Student: The target is DUF4325 domain-containing protein, from Oceanospirillaceae.
Target sequence: MKTYKMQEIFGIVCGDGTKALTFLKDCVLPSLQEKNSTVFDFEGVRVLSSSFSNALFGNLIINEGKSALTQIRFVNTSSLVQSEIKSGITLGLSKHSMKWHSEAITA
Starting nanobody, numbered sequentially along the chain: QVKLEESGGGLVQAGGSLRLSCAASGSTSGLVIMGWFRQAPGKEREFVADILTRSGTIYYADSVKGRFTIYRDNYKNTVYLQMNSLKPEDTAVYYCNAYDLDSLRYYWGQGTQVTVSS

Modelled complex:
């Protein structure tokens, strides 16, 4: 199990989508590909921007597929942070249909 | 708070068919993925099939394509798995699951045993 303390990594405001993409690529995707359960701990995070959430959680779903949701949990989220996480996951799932539908023909 | 109740498992001979049902109750409006996983003895739980509830897009594991059909009824709180041309390798506990955007987690059913004898 791998826990990311988001305030320690990004501060009180998680707002930079470029940093979110780098974190996804360098830390989150390798951990998920090793089949680690992942926890995103938002203790102390006041603001999660839509650009950050779309970049991290949207792309997580697009790159790893929706099955990654079986490996991840979110804890210590305010209602505002939860709303942005929902938005990112929603975007990822909408784009998942386009990407993974095309790949499903190779069965 | 979502509850998933599976039914329809049992013993069947190879080549036979079974239909699994999973009824979701509670606060179900946030469910965006509904589907099935299975776990054979000594193996990890594996994906079988699911539906993205907003788009209606359906996904199958390669091992079940052409033999299994997932669908939802008009009520849309119940998902079914029609399993045809069953093989002994399909023997497993089948788990219904659903992802809820409102709680940001998967919910799992208790599992139903499917046993395929040769």
């Amino acid at each position: 199990m791998k826990t990311y303390k988001m305030q320690e990594i990004f501060g009180i405001v998680c707002g930079d989508g470029t940093k979110a993409l780098t974190f996804l690529k360098d830390c989150v995707l390798p951990s998920l590909q090793e089949k680690n359960s992942t926890v995103f701990d938002f203790e102390g995070v006041r603001v999660l921007s839509s650009s950050f959430s779309n970049a991290l959680f949207g792309n997580l779903i697009i790159n790893e597929g929706k099955s990654a949701l079986t490996q991840i949990r979110f804890v210590n989220t305010s209602s505002l942070v939860q709303s942005e996480i929902k938005s990112g996951i929603t975007l990822g799932l909408s784009k998942h249909s386009m990407k993974w539908h095309s790949e499903a023909i190779t069965a | 708070q979502v509850k998933l109740e599976e039914s329809g498992g049992g013993l069947v001979q190879a080549g036979g068919s079974l239909r699994l049902s999973c009824a979701a109750s509670g606060s179900t409006s946030g469910l965006v993925i509904m589907g099935w996983f299975r776990q054979a003895p000594g193996k990890e739980r594996e994906f079988v099939a699911d539906i993205l509830t907003r788009s209606g897009t359906i996904y199958y594991a390669d091992s079940v394509k052409g033999r299994f059909t997932i669908y939802r009824d008009n009520y849309k709180n119940t998902v079914y798995l029609q399993m045809n041309s069953l093989k002994p390798e399909d023997t497993a506990v089948y788990y219904c699951n659903a992802y809820d955007l409102d709680s940001l987690r998967y919910y799992w059913g208790q599992g139903t045993q499917v046993t395929v004898s040769s």
Every structure here is computed, and every change in binding is a model's forecast, not a laboratory result.

Student: The first candidate carries T57N/Y99Q/D102Y. In the parent sequence, the binder's Thr57 in CDR2 hydrogen-bonds to target Ser97. In CDR3, Tyr99 rests against target Leu69 and Ile89, and Asp102 forms a salt bridge with target Lys86. What happens?

Tutor: Predicted affinity decreases sharply, so the parent sequence stays as it is. The model no longer settles on a reliable pose, which leaves no new contacts to read. Two of the losses are easy to name: Gln99 gives up an aromatic ring facing nonpolar residues, and Tyr102 gives up the negative charge opposite Lys86. Either could plausibly hurt, but the three substitutions arrive together, so none can be singled out.

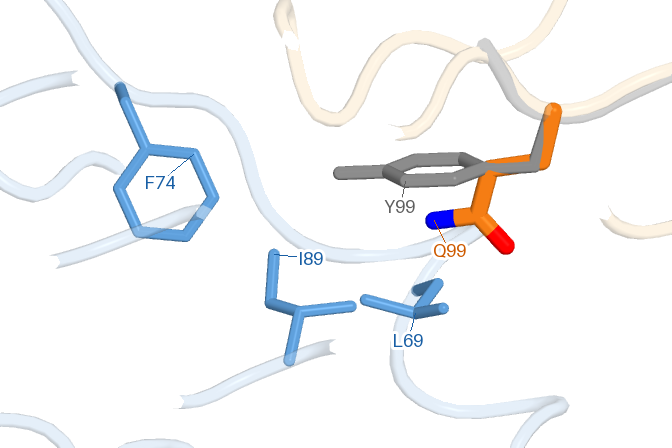
Y99Q laid onto the earlier design's pose, with the old side chain in gray, the new one in orange and target residues Leu69, Phe74 and Ile89 in blue. Dashes in these pictures mark polar contacts in a single prediction; the text goes by what most predictions agree on, which may be fewer bonds.

Student: Now T57D/Y59W/Y106F, on the same parent. Tyr59 in CDR2 touches target Lys66, His96 and Trp100 and hydrogen-bonds to His96. Tyr106 in CDR3 lies against target Leu69 and Thr70.

Tutor: This candidate underperforms the parent in silico, though it doesn't collapse, and it is not carried forward. Asp57 keeps the hydrogen bond to Ser97, and Phe106 keeps both of its neighbors. Trp59 still covers the same three target residues but loses the hydrogen bond to His96. That lost polar contact may contribute; with three substitutions at once, the share of each stays open.

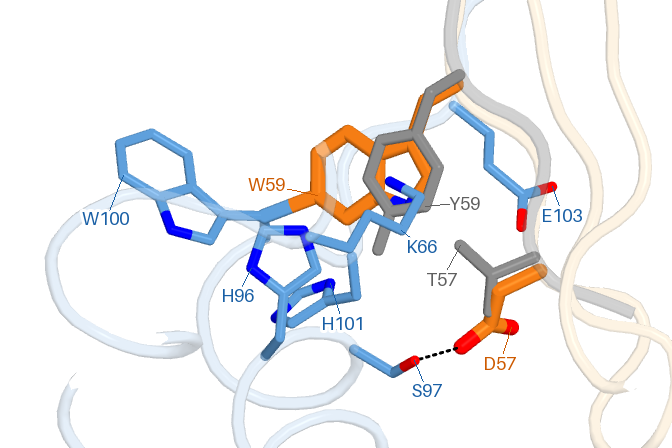
Y59W and T57D, shown with target residues Lys66, His96, Ser97, Trp100, His101 and Glu103.

Student: What about L52W alone? The binder's Leu52 is a CDR2 residue packed against target Lys66.

Tutor: Predicted affinity falls a long way, and the parent sequence is retained. No trustworthy pose emerges for Trp52, so its contacts can't be compared directly. The likeliest reason is size: tryptophan is much bulkier than leucine, and the space beside Lys66 may not admit it.

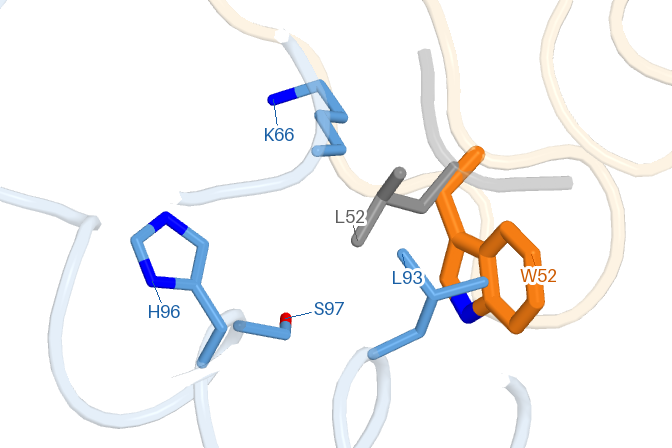
L52W, shown with target residues Lys66, Leu93, His96 and Ser97.

Student: Y99R tests Tyr99 by itself, the CDR3 residue sitting on target Leu69 and Ile89. How does it do?

Tutor: Far worse than the parent, according to the model, so Tyr99 stays. The predicted complex loses its definition once arginine is in place. Leu69 and Ile89 are both nonpolar, and a positively charged side chain is a poor replacement for an aromatic one there. That is an inference, but it rests on a single substitution, so the drop belongs to this position.

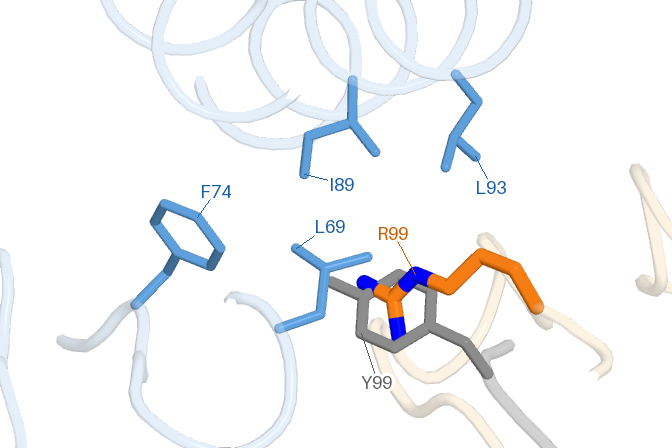
Y99R, shown with target residues Leu69, Phe74, Ile89 and Leu93.

Student: And Y106D, at the CDR3 tyrosine that packs against target Leu69 and Thr70?

Tutor: It underperforms heavily in silico, and the parent sequence is unchanged. Here too the model can't place the binder with confidence. Aspartate is small and charged, so it probably can't replace the broad contact that Tyr106 makes with Leu69 and Thr70.

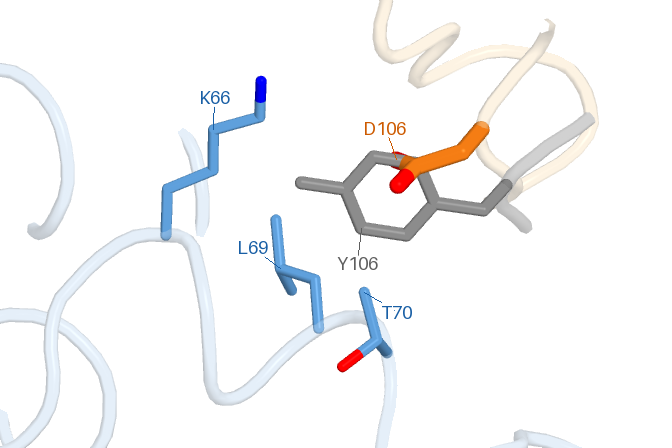
Y106D, shown with target residues Lys66, Leu69 and Thr70.

Student: T57D appeared earlier in a group. What does it do alone, given that Thr57 hydrogen-bonds to target Ser97?

Tutor: Predicted affinity increases, and T57D becomes part of the parent sequence. The hydrogen bond to Ser97 disappears, and Asp57 packs against target Ser102 instead. Nearby, the binder's Ile58 gains a backbone-to-backbone hydrogen bond with target Glu103, Tyr59 reaches target His101, and Tyr60 packs on Glu103. The gain may come from this wider contact with the target's 101–103 loop rather than from Asp57 itself. It also suggests that the earlier group's shortfall lies with Y59W, Y106F or the combination.

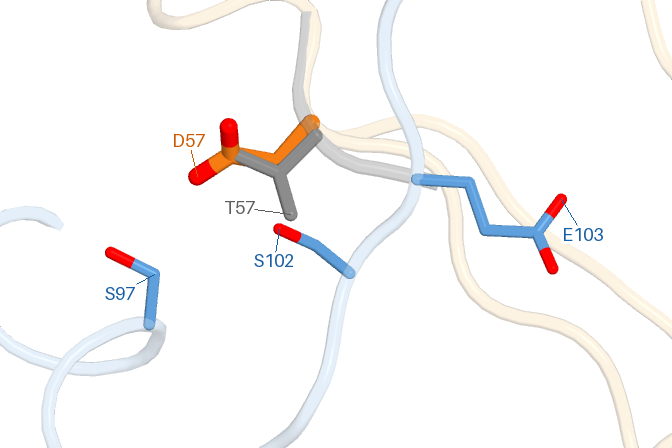
T57D, shown with target residues Ser97, Ser102 and Glu103.

Student: With Asp57 in the parent, consider R105L. The binder's Arg105, in CDR3, sits close to target Arg73.

Tutor: This one outperforms the parent in silico, so Leu105 is carried forward too. Two positive charges faced each other before; now an uncharged leucine just grazes Arg73. Relief of that repulsion is the natural inference, since the new side chain gains little contact of its own. There is a small cost nearby, where the binder's Leu104 no longer packs on target Lys86.

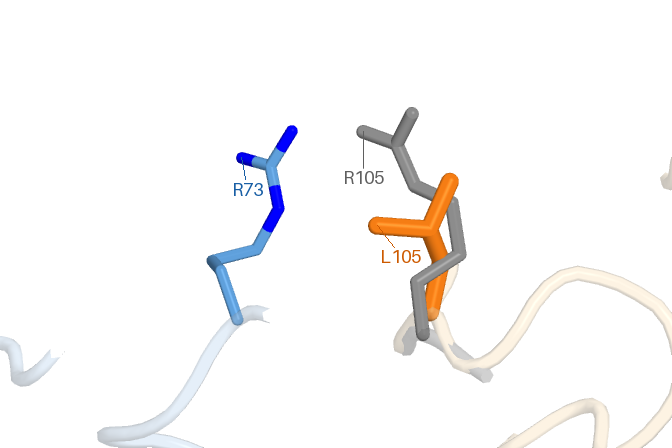
R105L, shown with target residue Arg73.

Student: The next candidate joins Y59F/D102N/Y106H. By now Tyr59 also touches target His101 and Ser102, besides Lys66, His96 and Trp100.

Tutor: Predicted affinity drops steeply, and the parent sequence keeps all three original residues. Phe59 loses the hydrogen bond to His96 along with the contacts to His101 and Ser102. Asn102 has no charge to pair with Lys86 and scarcely meets it. His106, by contrast, still packs on Leu69 and Thr70 and even hydrogen-bonds to the backbone of Thr70. Around them, Asp57 swings back to Ser97, and the contacts to Glu103 from Ile58 and Tyr60 vanish. Lost polar and charged partners fit the result, but the three effects can't be separated.

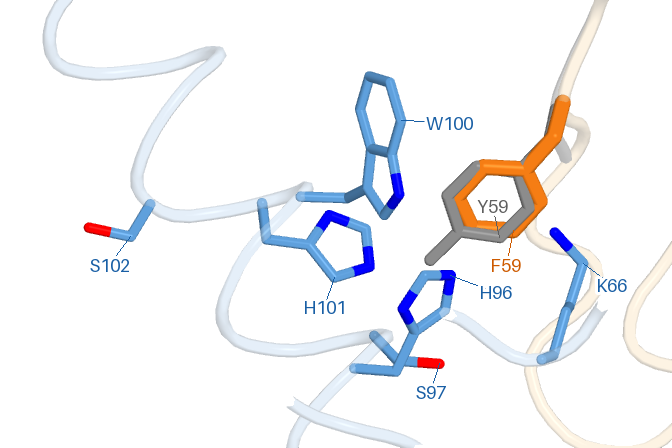
Y59F, shown with target residues Lys66, His96, Ser97, Trp100, His101 and Ser102.

Student: Position 57 again: D57I replaces the aspartate that packs on target Ser102.

Tutor: On this parent it is far worse by prediction, and Asp57 remains. Ile57 packs on Ser97 rather than Ser102. Several neighbors lose ground as well: Ile33 leaves target Leu93, Ile58 loses its backbone hydrogen bond with Glu103, and Tyr59 leaves His101. The harm seems to come through these surroundings more than through the isoleucine's own contact.

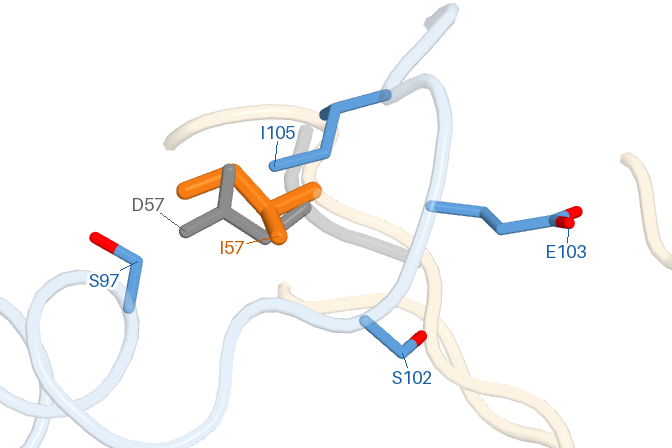
D57I, shown with target residues Ser97, Ser102, Glu103 and Ile105.

Student: I33Q changes a CDR1 residue that packs on target Lys66 and Leu93. What is the verdict?

Tutor: A large decrease in predicted affinity; the parent sequence is kept. The model finds no dependable arrangement for the Gln33 candidate. Glutamine is polar where isoleucine is greasy, so it probably makes a poorer partner for Leu93.

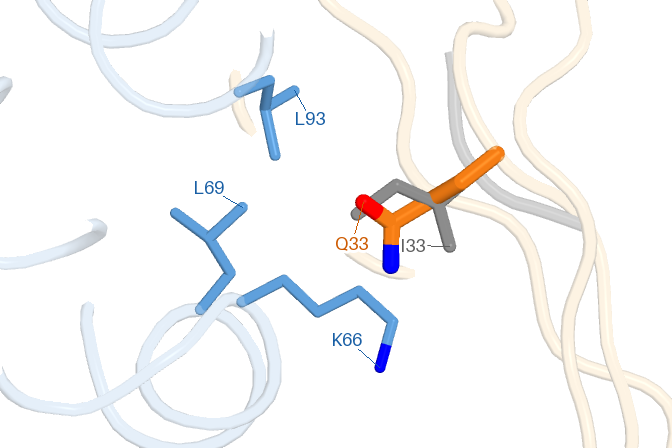
I33Q laid onto the earlier design's pose, shown with target residues Lys66, Leu69 and Leu93.

Student: D50E looks conservative. Asp50, in CDR2, packs on target Lys66 and forms a salt bridge with it, and glutamate has the same charge.

Tutor: Even so, it underperforms by a wide margin in silico, and Asp50 stays. Glu50 retains both the packing and the salt bridge. What goes missing is elsewhere: Asp57's contact with Ser102, Ile58's backbone hydrogen bond with Glu103, and Tyr59's hydrogen bond to His96. Glutamate's side chain is longer, so it may push the neighboring parts of the binder out of place while holding on to Lys66.

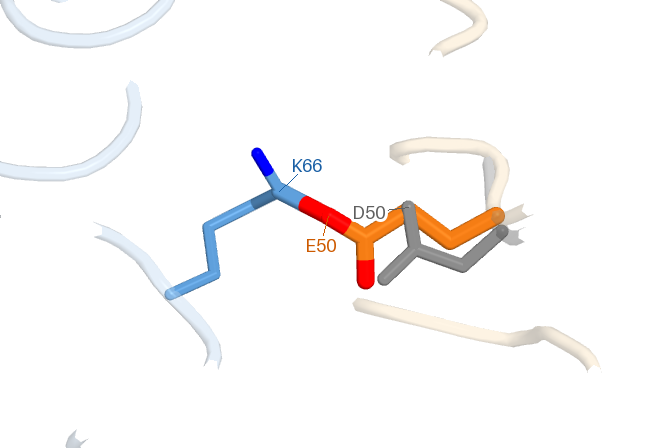
D50E, shown with target residue Lys66.

Student: I51L is in CDR2 as well, but the binder's Ile51 has no steady contact with the target.

Tutor: Predicted affinity is essentially unchanged, and the parent sequence remains as it was. Leu51 makes no steady target contact either. Swapping one nonpolar side chain for another of the same size, away from the target, would be expected to matter little.

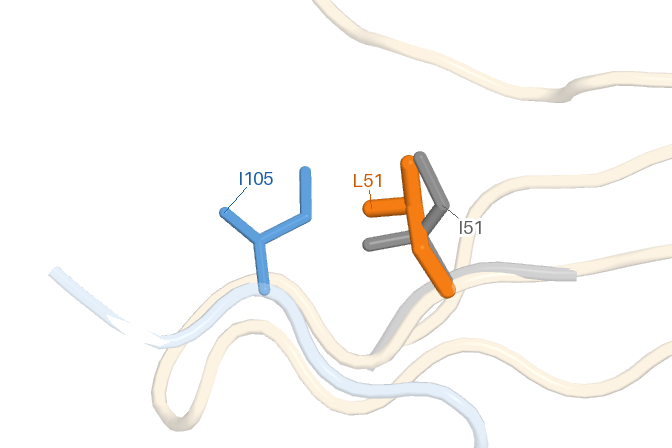
I51L, shown with target residue Ile105.

Student: Here D57I returns with company, as G30S/D57I/S103A. The binder's Gly30 in CDR1 and Ser103 in CDR3 have no steady target contact.

Tutor: Predicted affinity increases, and all three substitutions enter the parent sequence. Ile57 makes only light contact with Ser97, Ser102 and Glu103, while Ser30 and Ala103 still lack steady target contacts. The binder's Tyr59 gains a hydrogen bond to the backbone of Ser97, and framework Phe37 packs on target Thr70; Val32 loses Leu93. Since D57I alone fares badly on the same parent, G30S, S103A or both must change its effect. Which one does so, and how, the contacts don't reveal.

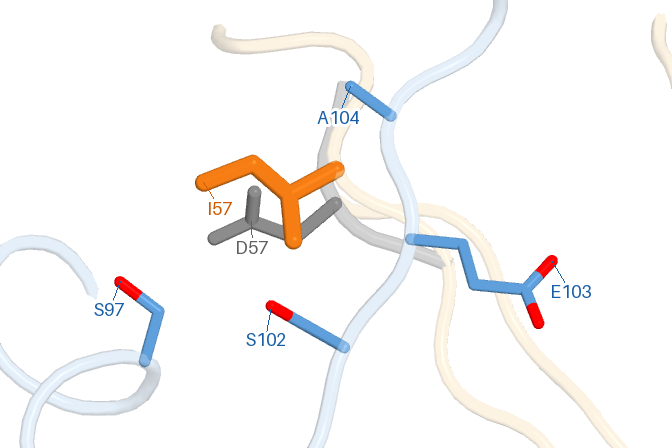
D57I, shown with target residues Ser97, Ser102, Glu103 and Ala104.

Student: On that new parent, try I33R/Y59R/D102H. Ile33 packs on target Lys66 and Leu93, Tyr59 spans Lys66 to Ser102, and Asp102 pairs with Lys86.

Tutor: The candidate is predicted to be far weaker, so the parent sequence stands. The modelled complex is too uncertain to interpret contact by contact. Charge offers a reasonable inference: two arginines arrive near Lys66, and the acid opposite Lys86 is removed. How much each substitution contributes can't be told.

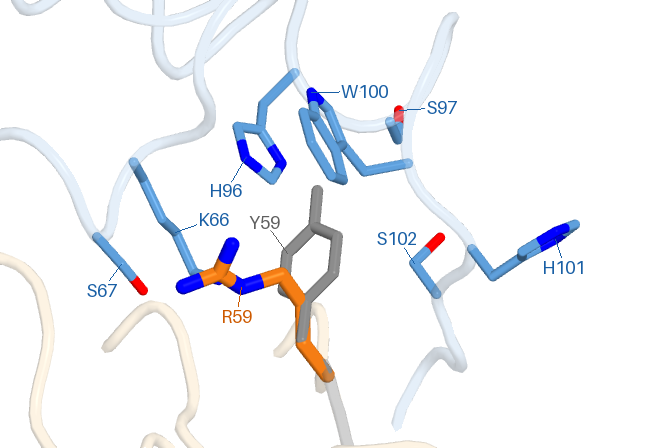
Y59R laid onto the earlier design's pose, shown with target residues Lys66, Ser67, His96, Ser97, Trp100, His101 and Ser102.

Student: Y106F now stands alone, removing only the hydroxyl from the tyrosine on target Leu69 and Thr70.

Tutor: It falls far short of the parent in silico, and Tyr106 is retained. Phe106 still packs on both Leu69 and Thr70, yet the whole pose shifts. The binder's Val32 regains Leu93, but Ile58 loses its backbone hydrogen bond with Glu103, and Tyr59 loses its hydrogen bonds to His96 and the Ser97 backbone. The hydroxyl evidently matters to the model, though no listed contact of Tyr106 shows why.

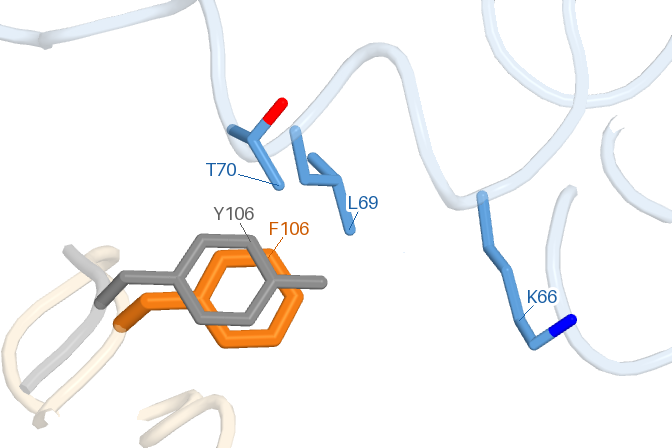
Y106F, shown with target residues Lys66, Leu69 and Thr70.

Student: What about I33L/Y59Q/L101W? Leu101, in CDR3, packs on target Lys86 and Ile89.

Tutor: Predicted affinity declines greatly, leaving the parent sequence in place. Leu33 keeps Lys66 but loses Leu93. Gln59 is reduced to a hydrogen bond with Lys66, whereas Trp101 keeps both of its partners. The pose moves too: Leu52 trades Lys66 for Trp100, Leu104 picks up Lys86, Asp50 no longer packs on Lys66, and the Ile58 backbone bond to Glu103 is gone. Losing the aromatic ring at 59 is a plausible contributor, but the grouping prevents a firm assignment.

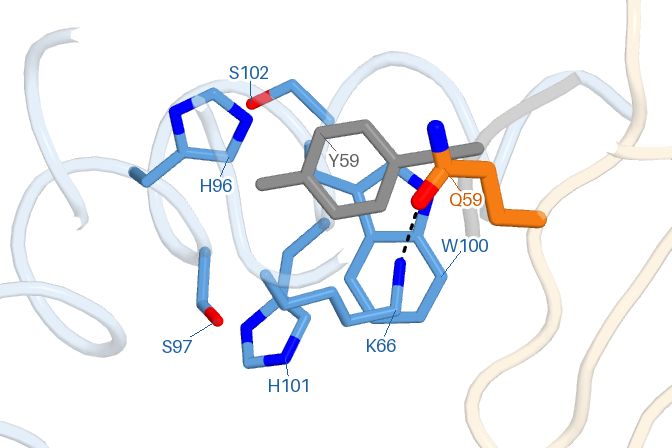
Y59Q, shown with target residues Lys66, His96, Ser97, Trp100, His101 and Ser102.

Student: L104R puts a charge at a CDR3 leucine that packs on target Phe74 and Ile85. Does the model accept it?

Tutor: No, it is predicted to be much worse, and Leu104 is kept. The model offers no pose firm enough to rely on. Phe74 and Ile85 are nonpolar, so a charged arginine is likely a bad match for them.

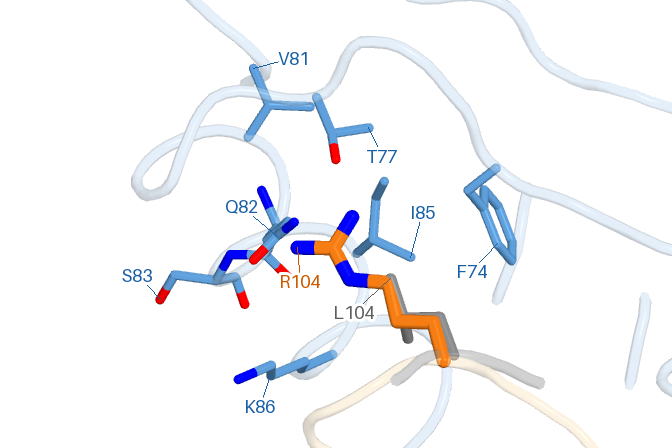
L104R laid onto the earlier design's pose, shown with target residues Phe74, Thr77, Val81, Gln82, Ser83, Ile85 and Lys86.

Student: And L101Y, at the leucine packed on target Lys86 and Ile89?

Tutor: It underperforms strongly in silico, so the parent sequence is again unchanged. Tyr101 still packs on Lys86 but loses Ile89. Tyrosine is larger and more polar than leucine, which may explain the poorer fit beside that isoleucine.

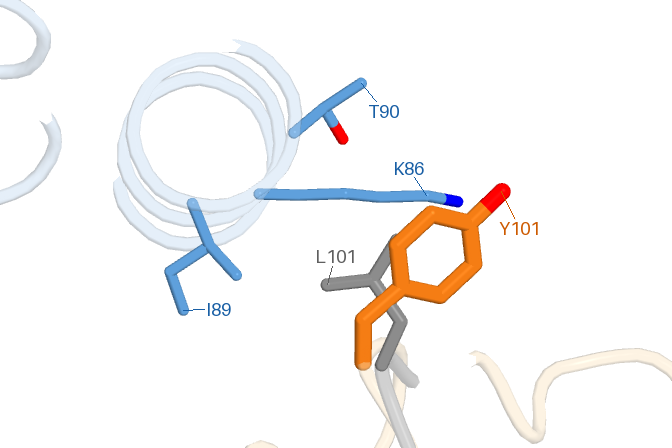
L101Y, shown with target residues Lys86, Ile89 and Thr90.

Student: Which sequence ranks best overall, then?

Tutor: The parent sequence that includes G30S/D57I/S103A. Relative to the start, it differs by G30S/T57I/S103A/R105L, and its predicted affinity is far better.
Final sequence: QVKLEESGGGLVQAGGSLRLSCAASGSTSSLVIMGWFRQAPGKEREFVADILTRSGIIYYADSVKGRFTIYRDNYKNTVYLQMNSLKPEDTAVYYCNAYDLDALLYYWGQGTQVTVSS

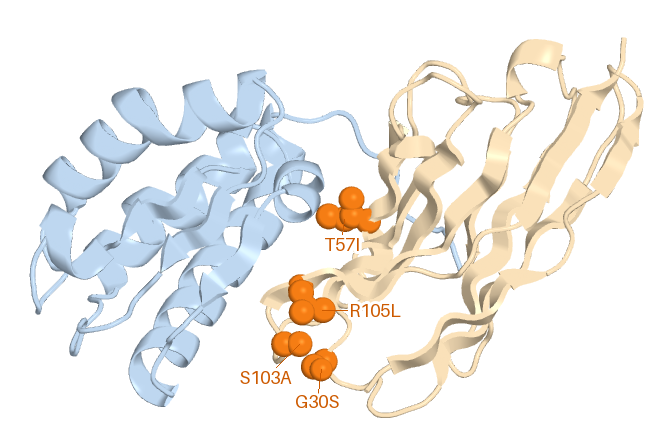
The whole final complex, with the target in pale blue, the binder in pale orange and the side chains that differ from the start as orange spheres.

Student: What does this target want from a binder?

Tutor: The predictions favor an acid flanked by nonpolar and aromatic side chains. At the center is target Lys66, which calls for Asp50; the longer glutamate is disfavored even with its salt bridge intact. Beside it, Ile33 and Leu52 should stay nonpolar and of suitable size, since Gln33 and Trp52 both fare badly.

Tyr59 seems to need both its ring and its hydrogen bonds to His96 and the Ser97 backbone. That lesson is tentative, because its replacements, Trp, Phe, Arg and Gln, are only tried in groups.

In CDR3, Tyr99 and Leu104 cover nonpolar target residues, and arginine is strongly disfavored at either. Leu101 suits Lys86 and Ile89 better than tyrosine does. Tyr106 should remain tyrosine: aspartate and even phenylalanine lose heavily on their own. An acid at 102 makes sense opposite Lys86, but its replacements also come only in groups. At 105, near target Arg73, an uncharged leucine is preferred to arginine.

Position 57 depends on its surroundings. Aspartate improves on threonine, while isoleucine helps only alongside G30S/S103A, whose separate effects remain unknown. Ile51 tolerates leucine.

The main things to avoid are positive charge facing the target's basic or nonpolar patches, extra bulk at 52, and the assumption that a conservative swap is safe. D50E and Y106F keep their direct contacts, yet both are predicted to weaken binding greatly.